User: What surface does this minibinder cover? The target comes from the retrovirus-related Pol polyprotein of transposon TNT 1-94, from rosids.

Target sequence: MKYTKKDTIRQRSIIGNYYHWEMTEEKDIKIQINEYHKLLEDLKSKNLFLPNVFILELLIEKLLENWTNYKKHLKHRHKKISLTDLITHIIIEDANRKECAVAKAKSLATKANVV

Starting binder, 94 residues: SEVEEFKEYLRELRRLAVDNLRNVAKNYRKNGSSKEDIVEILGEVLKVIQGALKRILDDDVEETDDEDDAEEMREFYREQMRELREEFIRIINQ

Folding the sequences together gives this model.
Amino acid sequence: MKYTKKDTIRQRSIIGNYYHWEMTEEKDIKIQINEYHKLLEDLKSKNLFLPNVFILELLIEKLLENWTNYKKHLKHRHKKISLTDLITHIIIEDANRKECAVAKAKSLATKANVV
Amino acid sequence: SEVEEFKEYLRELRRLAVDNLRNVAKNYRKNGSSKEDIVEILGEVLKVIQGALKRILDDDVEETDDEDDAEEMREFYREQMRELREEFIRIINQ
């Protein structure tokens, strides 16, 4: 199959979209991971393959700043895990953070009622 | 040591990056892409790779308390980026 000039321009845009993708605090983490997956599928559909380690490193580096301690743990592990394993770890950590936030909010509401 | 772990990791990633660029070039040449188009595509892939490696450096440097170790990481990073650019030039001239 021969690549045209128009195909080359589209492939550059897809790599750019992947590289400049950003997480935001306002979106649910699962939605944002799906966005990352879609960008990777777009790369694959254009026969642009990156080594899994760069895919993992970019996802870890895109995690929000308040995940800094978690990023450190992931960096020690990323040499030995798949993208699916990394995503599973991120989703579990997000669930744990949400449970802690709910428990903290509940505790504060209880303190306000007692006073 | 933390510096030696960083160096080993960065060297491994540079080697993977070079191999990735070679494979992309080989695939596009096999499919009949012009040299100009291959240079453009590999340039975009290189930007993704270099961005990731720079963020790895910056994160490790931020976590390092010893200024001599931080400078050693930066010097090694510059050496690896020089080697990456040299290999990129070789690949596009094939």

Reply: It covers a largely helical surface with a nonpolar middle, including target I15, L48, V53 and F54, and a charged edge around E57, K72 and K75. The binder's first two helices lie across it. Every structure and effect described here is computed rather than measured.

User: Weaker or stronger: the binder with N20V and D37T?

Reply: Weaker, by prediction. Binder N20 in helix 1 hydrogen-bonds to the target's F49 backbone, and D37 in helix 2 forms a salt bridge with target K5. Valine cannot make that bond and threonine has no charge. The variant has no reliable pose, and either loss could be responsible.

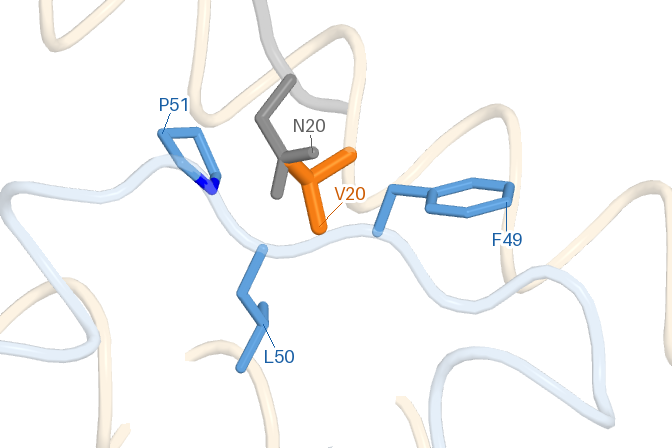
N20V beside target F49, L50 and P51, with the old side chain gray, the new orange and target residues blue. In every panel, a dashed line is a polar contact in that particular model; the text goes by what most predictions agree on, which may be fewer bonds.

User: Does L53D improve complementarity with the target?

Reply: No, predicted binding worsens sharply, with no dependable pose. Leucine in helix 2 rests against target F54, and burying a charge beside that ring is probably costly.

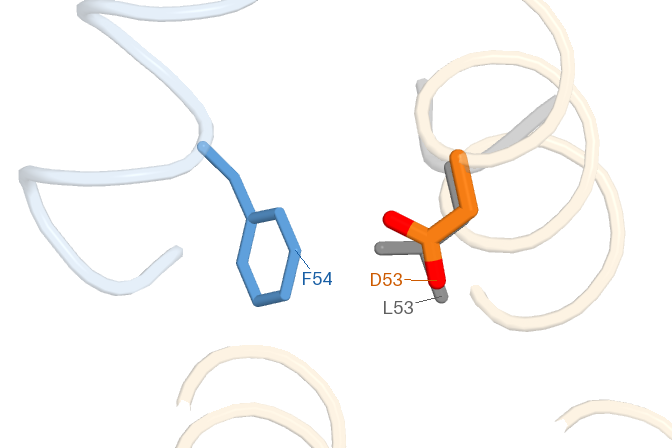
L53D near target F54, overlaid on the earlier pose.

User: How do Y9H and N31L change affinity?

Reply: They probably lower it. In helix 1, Y9 lies against target V53 and hydrogen-bonds to target E57 and H78, whereas the shorter histidine holds no lasting contact. Leucine at 31 trades target M1 and Y3 for a brush with N47. Their effects cannot be separated.

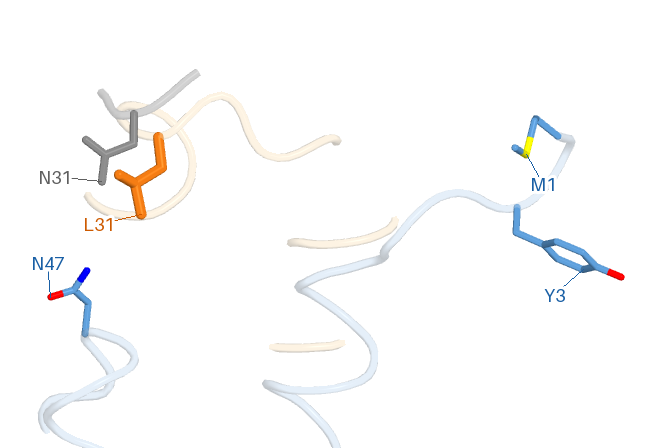
N31L with target M1, Y3 and N47.

User: Weaker or stronger with A17E and A52W?

Reply: Much weaker in the prediction, and no clear pose emerges. These alanines, one on each helix, sit against target F54 and L58 respectively. Charge or bulk may be hard to accommodate there.

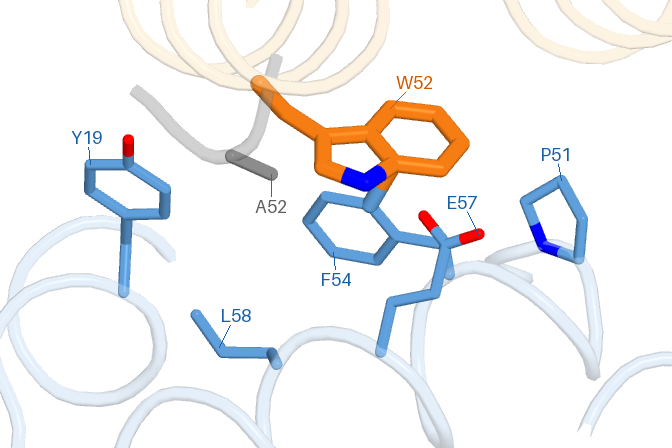
A52W among target Y19, F54, E57 and L58.

User: Do Y28F and L53Y improve the fit?

Reply: No, computed binding is far worse, and the pose is uncertain. Phenylalanine lacks the hydroxyl that lets Y28 hydrogen-bond to target Q11, while tyrosine puts a larger, partly polar group beside target F54. Both replacements of L53 fare poorly, though this one has a companion.

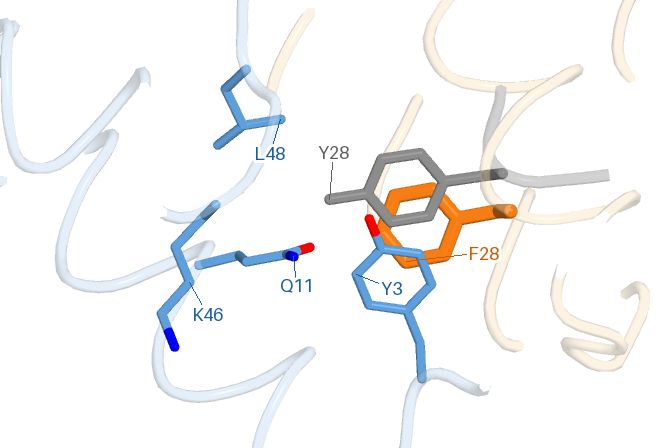
Y28F with target Y3, Q11 and L48.

User: What do Y9S and I49F do to affinity?

Reply: They probably lower it greatly, leaving no trustworthy pose. Serine gives up the ring that meets target V53, and phenylalanine in helix 2 may crowd target F54 where isoleucine fits.

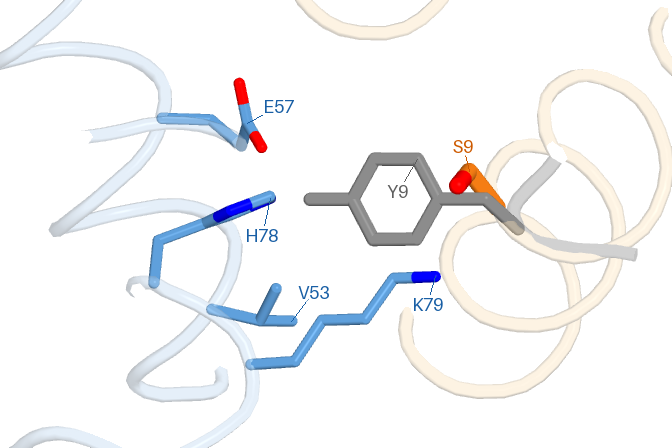
Y9S near target V53, E57 and H78, overlaid on the earlier pose.

User: Weaker or stronger with V48I and E63D?

Reply: Stronger, as modelled. Both lie in helix 2. Isoleucine keeps valine's contacts with target I15, Y18 and Y19 and also reaches L50. Where glutamate only leans on target K72, aspartate forms a salt bridge with it and hydrogen-bonds to target H76. Either could help, and both enter the current lead.

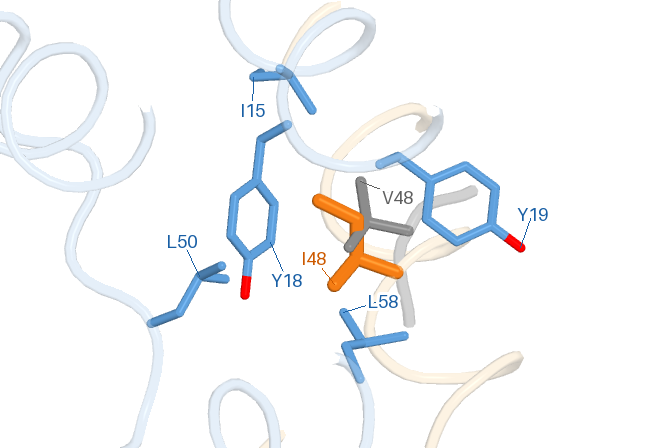
V48I among target I15, Y18, Y19 and L50.

User: Does I49V improve complementarity?

Reply: No, predicted binding is essentially unchanged. Valine still touches target F54, so the extra carbon seems dispensable. The current lead keeps isoleucine.

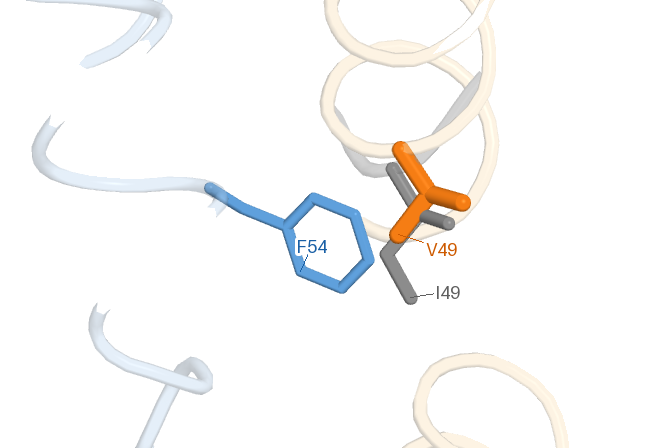
I49V beside target F54.

User: How does L13F change affinity?

Reply: It probably lowers it steeply, and the binder finds no convincing pose. Leucine in helix 1 nestles against target V53 and F54. Phenylalanine is also nonpolar, so its larger, rigid shape is the likely problem.

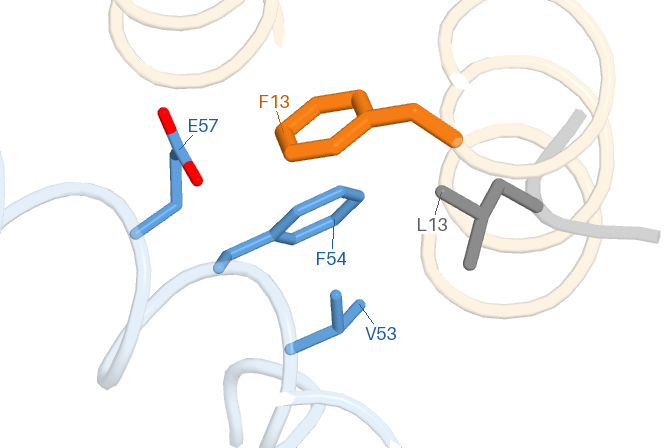
L13F with target V53, F54 and E57.

User: Weaker or stronger with N20I and D59W?

Reply: Far weaker, by prediction, with the pose unresolved. Isoleucine cannot hydrogen-bond to the target's F49 backbone. Tryptophan in helix 2 relieves D59's possible repulsion from target E57, but replaces an acid beside target K75 with a bulky ring.

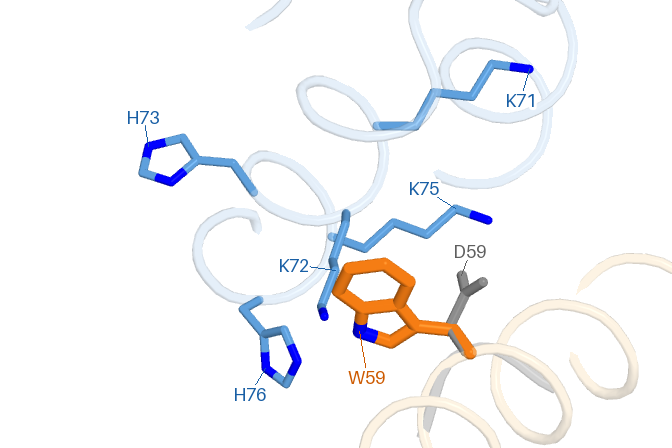
D59W near target K72, K75 and H76, overlaid on the earlier pose.

User: Do G32W and I56L improve the fit?

Reply: No, modelled binding worsens. Loop residue G32 skims target K2 and Y3, and tryptophan merely skims T4. Leucine in helix 2 meets target E57 as isoleucine does. Elsewhere, binder E40 loses its salt bridge to target K5 and binder I48 leaves target I15, which may explain the decline.

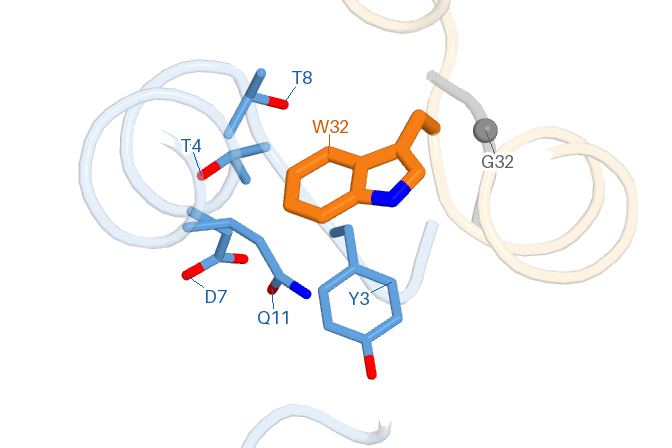
G32W near target Y3 and T4, with the old binder overlaid on the new pose.

User: How does N31E change affinity?

Reply: It probably raises it, and joins the current lead. Asparagine touches target Y3, with a hydrogen bond between their backbones, but glutamate has no persistent partner. The pose shifts: binder Y28 lets go of the target, while binder V45, K47 and A52 gain target I15, Y19 and E57 respectively. The benefit may come from this reseating, as no direct contact explains it.

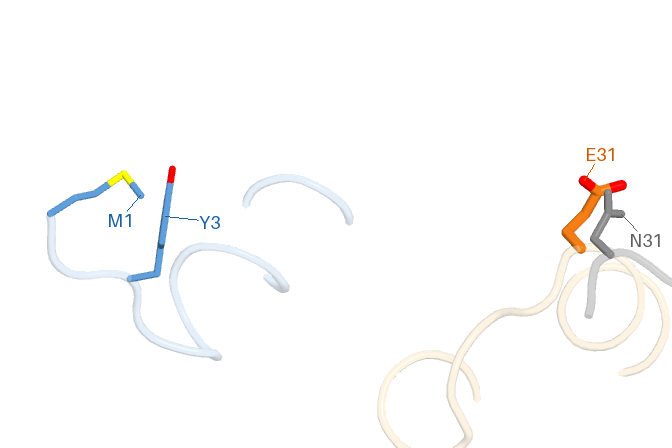
N31E with target M1 and Y3.

User: Weaker or stronger with R55Q and D60E?

Reply: Much weaker, as computed. In the current lead, these helix 2 residues form salt bridges, R55 with target E57 and D60 with target R77. Neutral glutamine only rests on target E61, the longer glutamate finds no stable partner, and the pose moves. Both charge and reach may matter here.

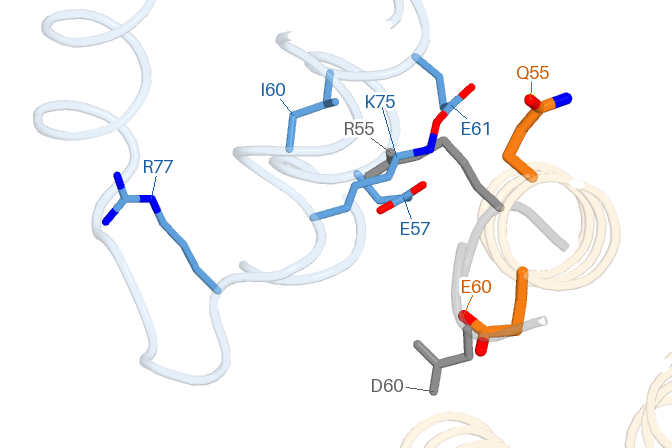
R55Q and D60E with target E57, E61 and R77.

User: Do L13M and E40W improve complementarity?

Reply: No, binding is predicted to worsen. Methionine keeps leucine's contact with target V53. Tryptophan in helix 2 reaches target R12 and I15, where E40 has no consistent partner. The added contact leaves the decline unexplained.

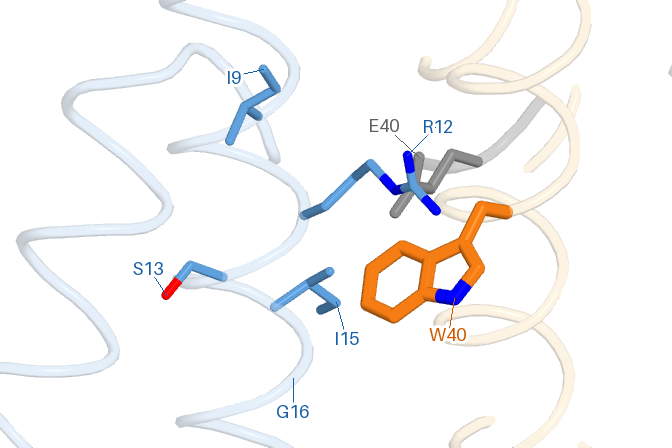
E40W near target R12, S13 and I15.

User: What do E5Q and N20Y do to affinity?

Reply: They probably lower it substantially. Position 5 in helix 1 stays off the target either way. Tyrosine spreads over target F49, L50 and P51, but the hydrogen bond to the backbone disappears and the pose shifts. Every N20 replacement so far fares worse, suggesting that bond matters, although none comes alone.

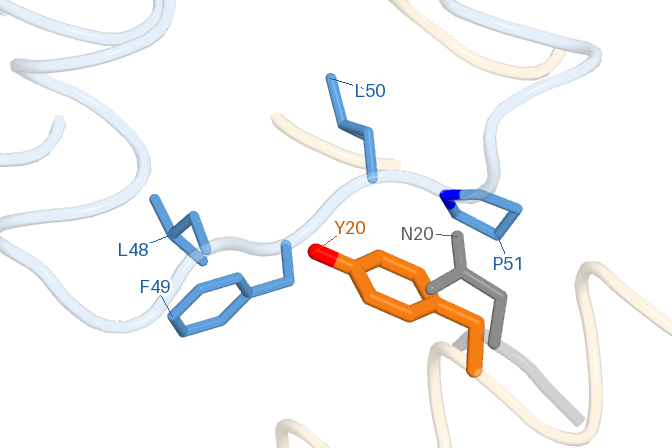
N20Y against target F49, L50 and P51.

User: Weaker or stronger with I56Y and D59T?

Reply: Far weaker in the model. Tyrosine lies on target H76 instead of E57, and threonine only grazes target E61 and K75, where aspartate sits against K75. Added bulk, lost charge or both could be the cause.

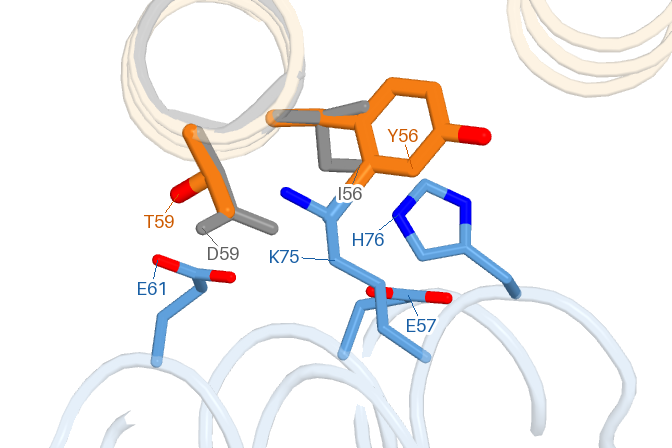
I56Y and D59T near target E57, K75 and H76, with the old binder overlaid on the new pose.

User: Does E40L improve the fit?

Reply: No, predicted binding worsens. Leucine hardly reaches target R12, while binder V45 and K47 lose their contacts with target I15 and Y19, and binder R55 its salt bridge. Together with the tryptophan variant, this suggests position 40 prefers a polar residue, even without a fixed partner.

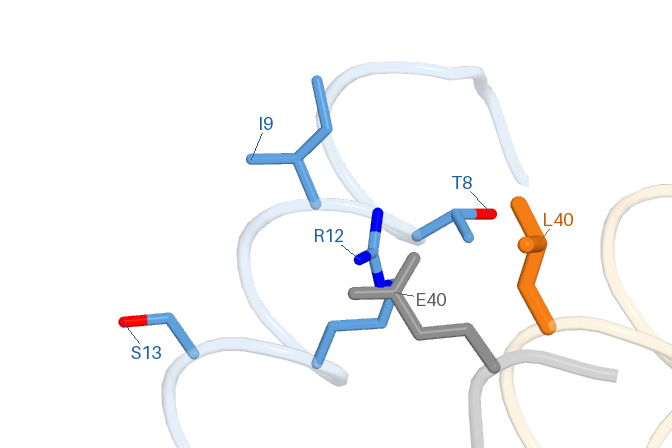
E40L near target R12 and S13.

User: How do E2R and K47P change affinity?

Reply: They probably lower it greatly. Position 2 has no regular target contact before or after, and proline touches target Y19 as lysine does, so those contacts say little. Proline lacks the backbone hydrogen a helix needs and may distort helix 2.

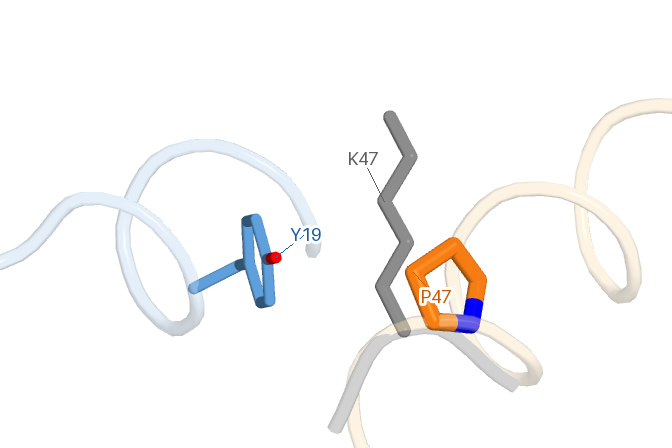
K47P beside target Y19.

User: Weaker or stronger with I41A and V45L?

Reply: Stronger, by prediction, so both are kept. In helix 2, I41 only brushes target I15 and L48, and alanine brushes S13 and I15. Leucine at 45 keeps valine's contact with target L50 but drops I15. Meanwhile binder N27 hydrogen-bonds to the target's K46 backbone and, with binder Y28, settles onto target L48. The pair may let helix 1 sit closer.

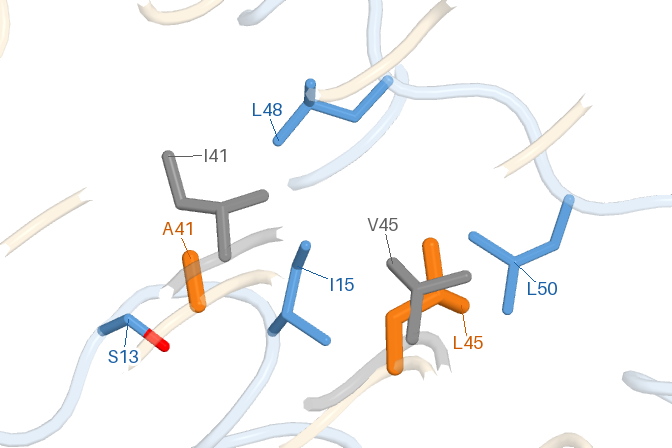
I41A and V45L with target S13, I15, L48 and L50.

User: Which design comes out best overall?

Reply: The one carrying N31E, I41A, V45L, V48I and E63D. It is predicted to bind far better than the start, with a confidently modelled interface, though real binding is unknown.

Final sequence: SEVEEFKEYLRELRRLAVDNLRNVAKNYRKEGSSKEDIVEALGELLKIIQGALKRILDDDVEDTDDEDDAEEMREFYREQMRELREEFIRIINQ

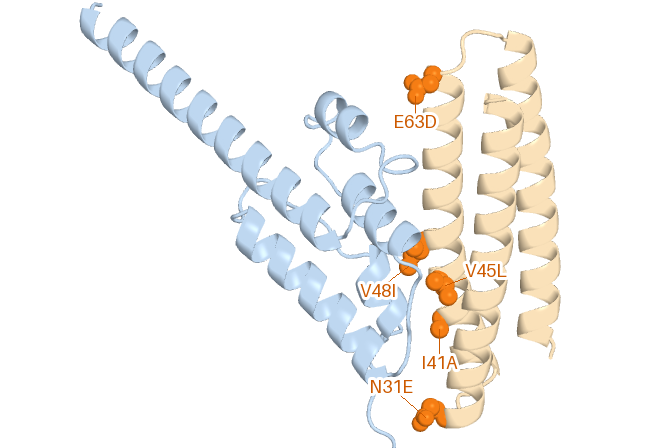
The final complex, with the target pale blue, the binder pale orange and changed side chains as orange spheres.

User: What does this target want from a binder?

Reply: The predictions favor modest nonpolar side chains in the middle: binder L13 on target V53, A17, A52 and isoleucine or valine at 49 around target F54, and L45 and I48 on target L50. They also favor keeping leucine at 53.

Around that core, they favor binder N20 and N27 bonding to the target's backbone, Y9 against target R77, Y28 against target L48, glutamate at 31 and 40, and a small residue at 41. Along the charged edge, the final model pairs binder R55 with target E57, and binder D60, E62 and D63 with target R77, K72 and K75 respectively.

They disfavor charge or larger rings near target F54, a nonpolar residue at binder position 40, and probably proline within helix 2 or the loss of N20. Preferences drawn from paired substitutions remain the least certain.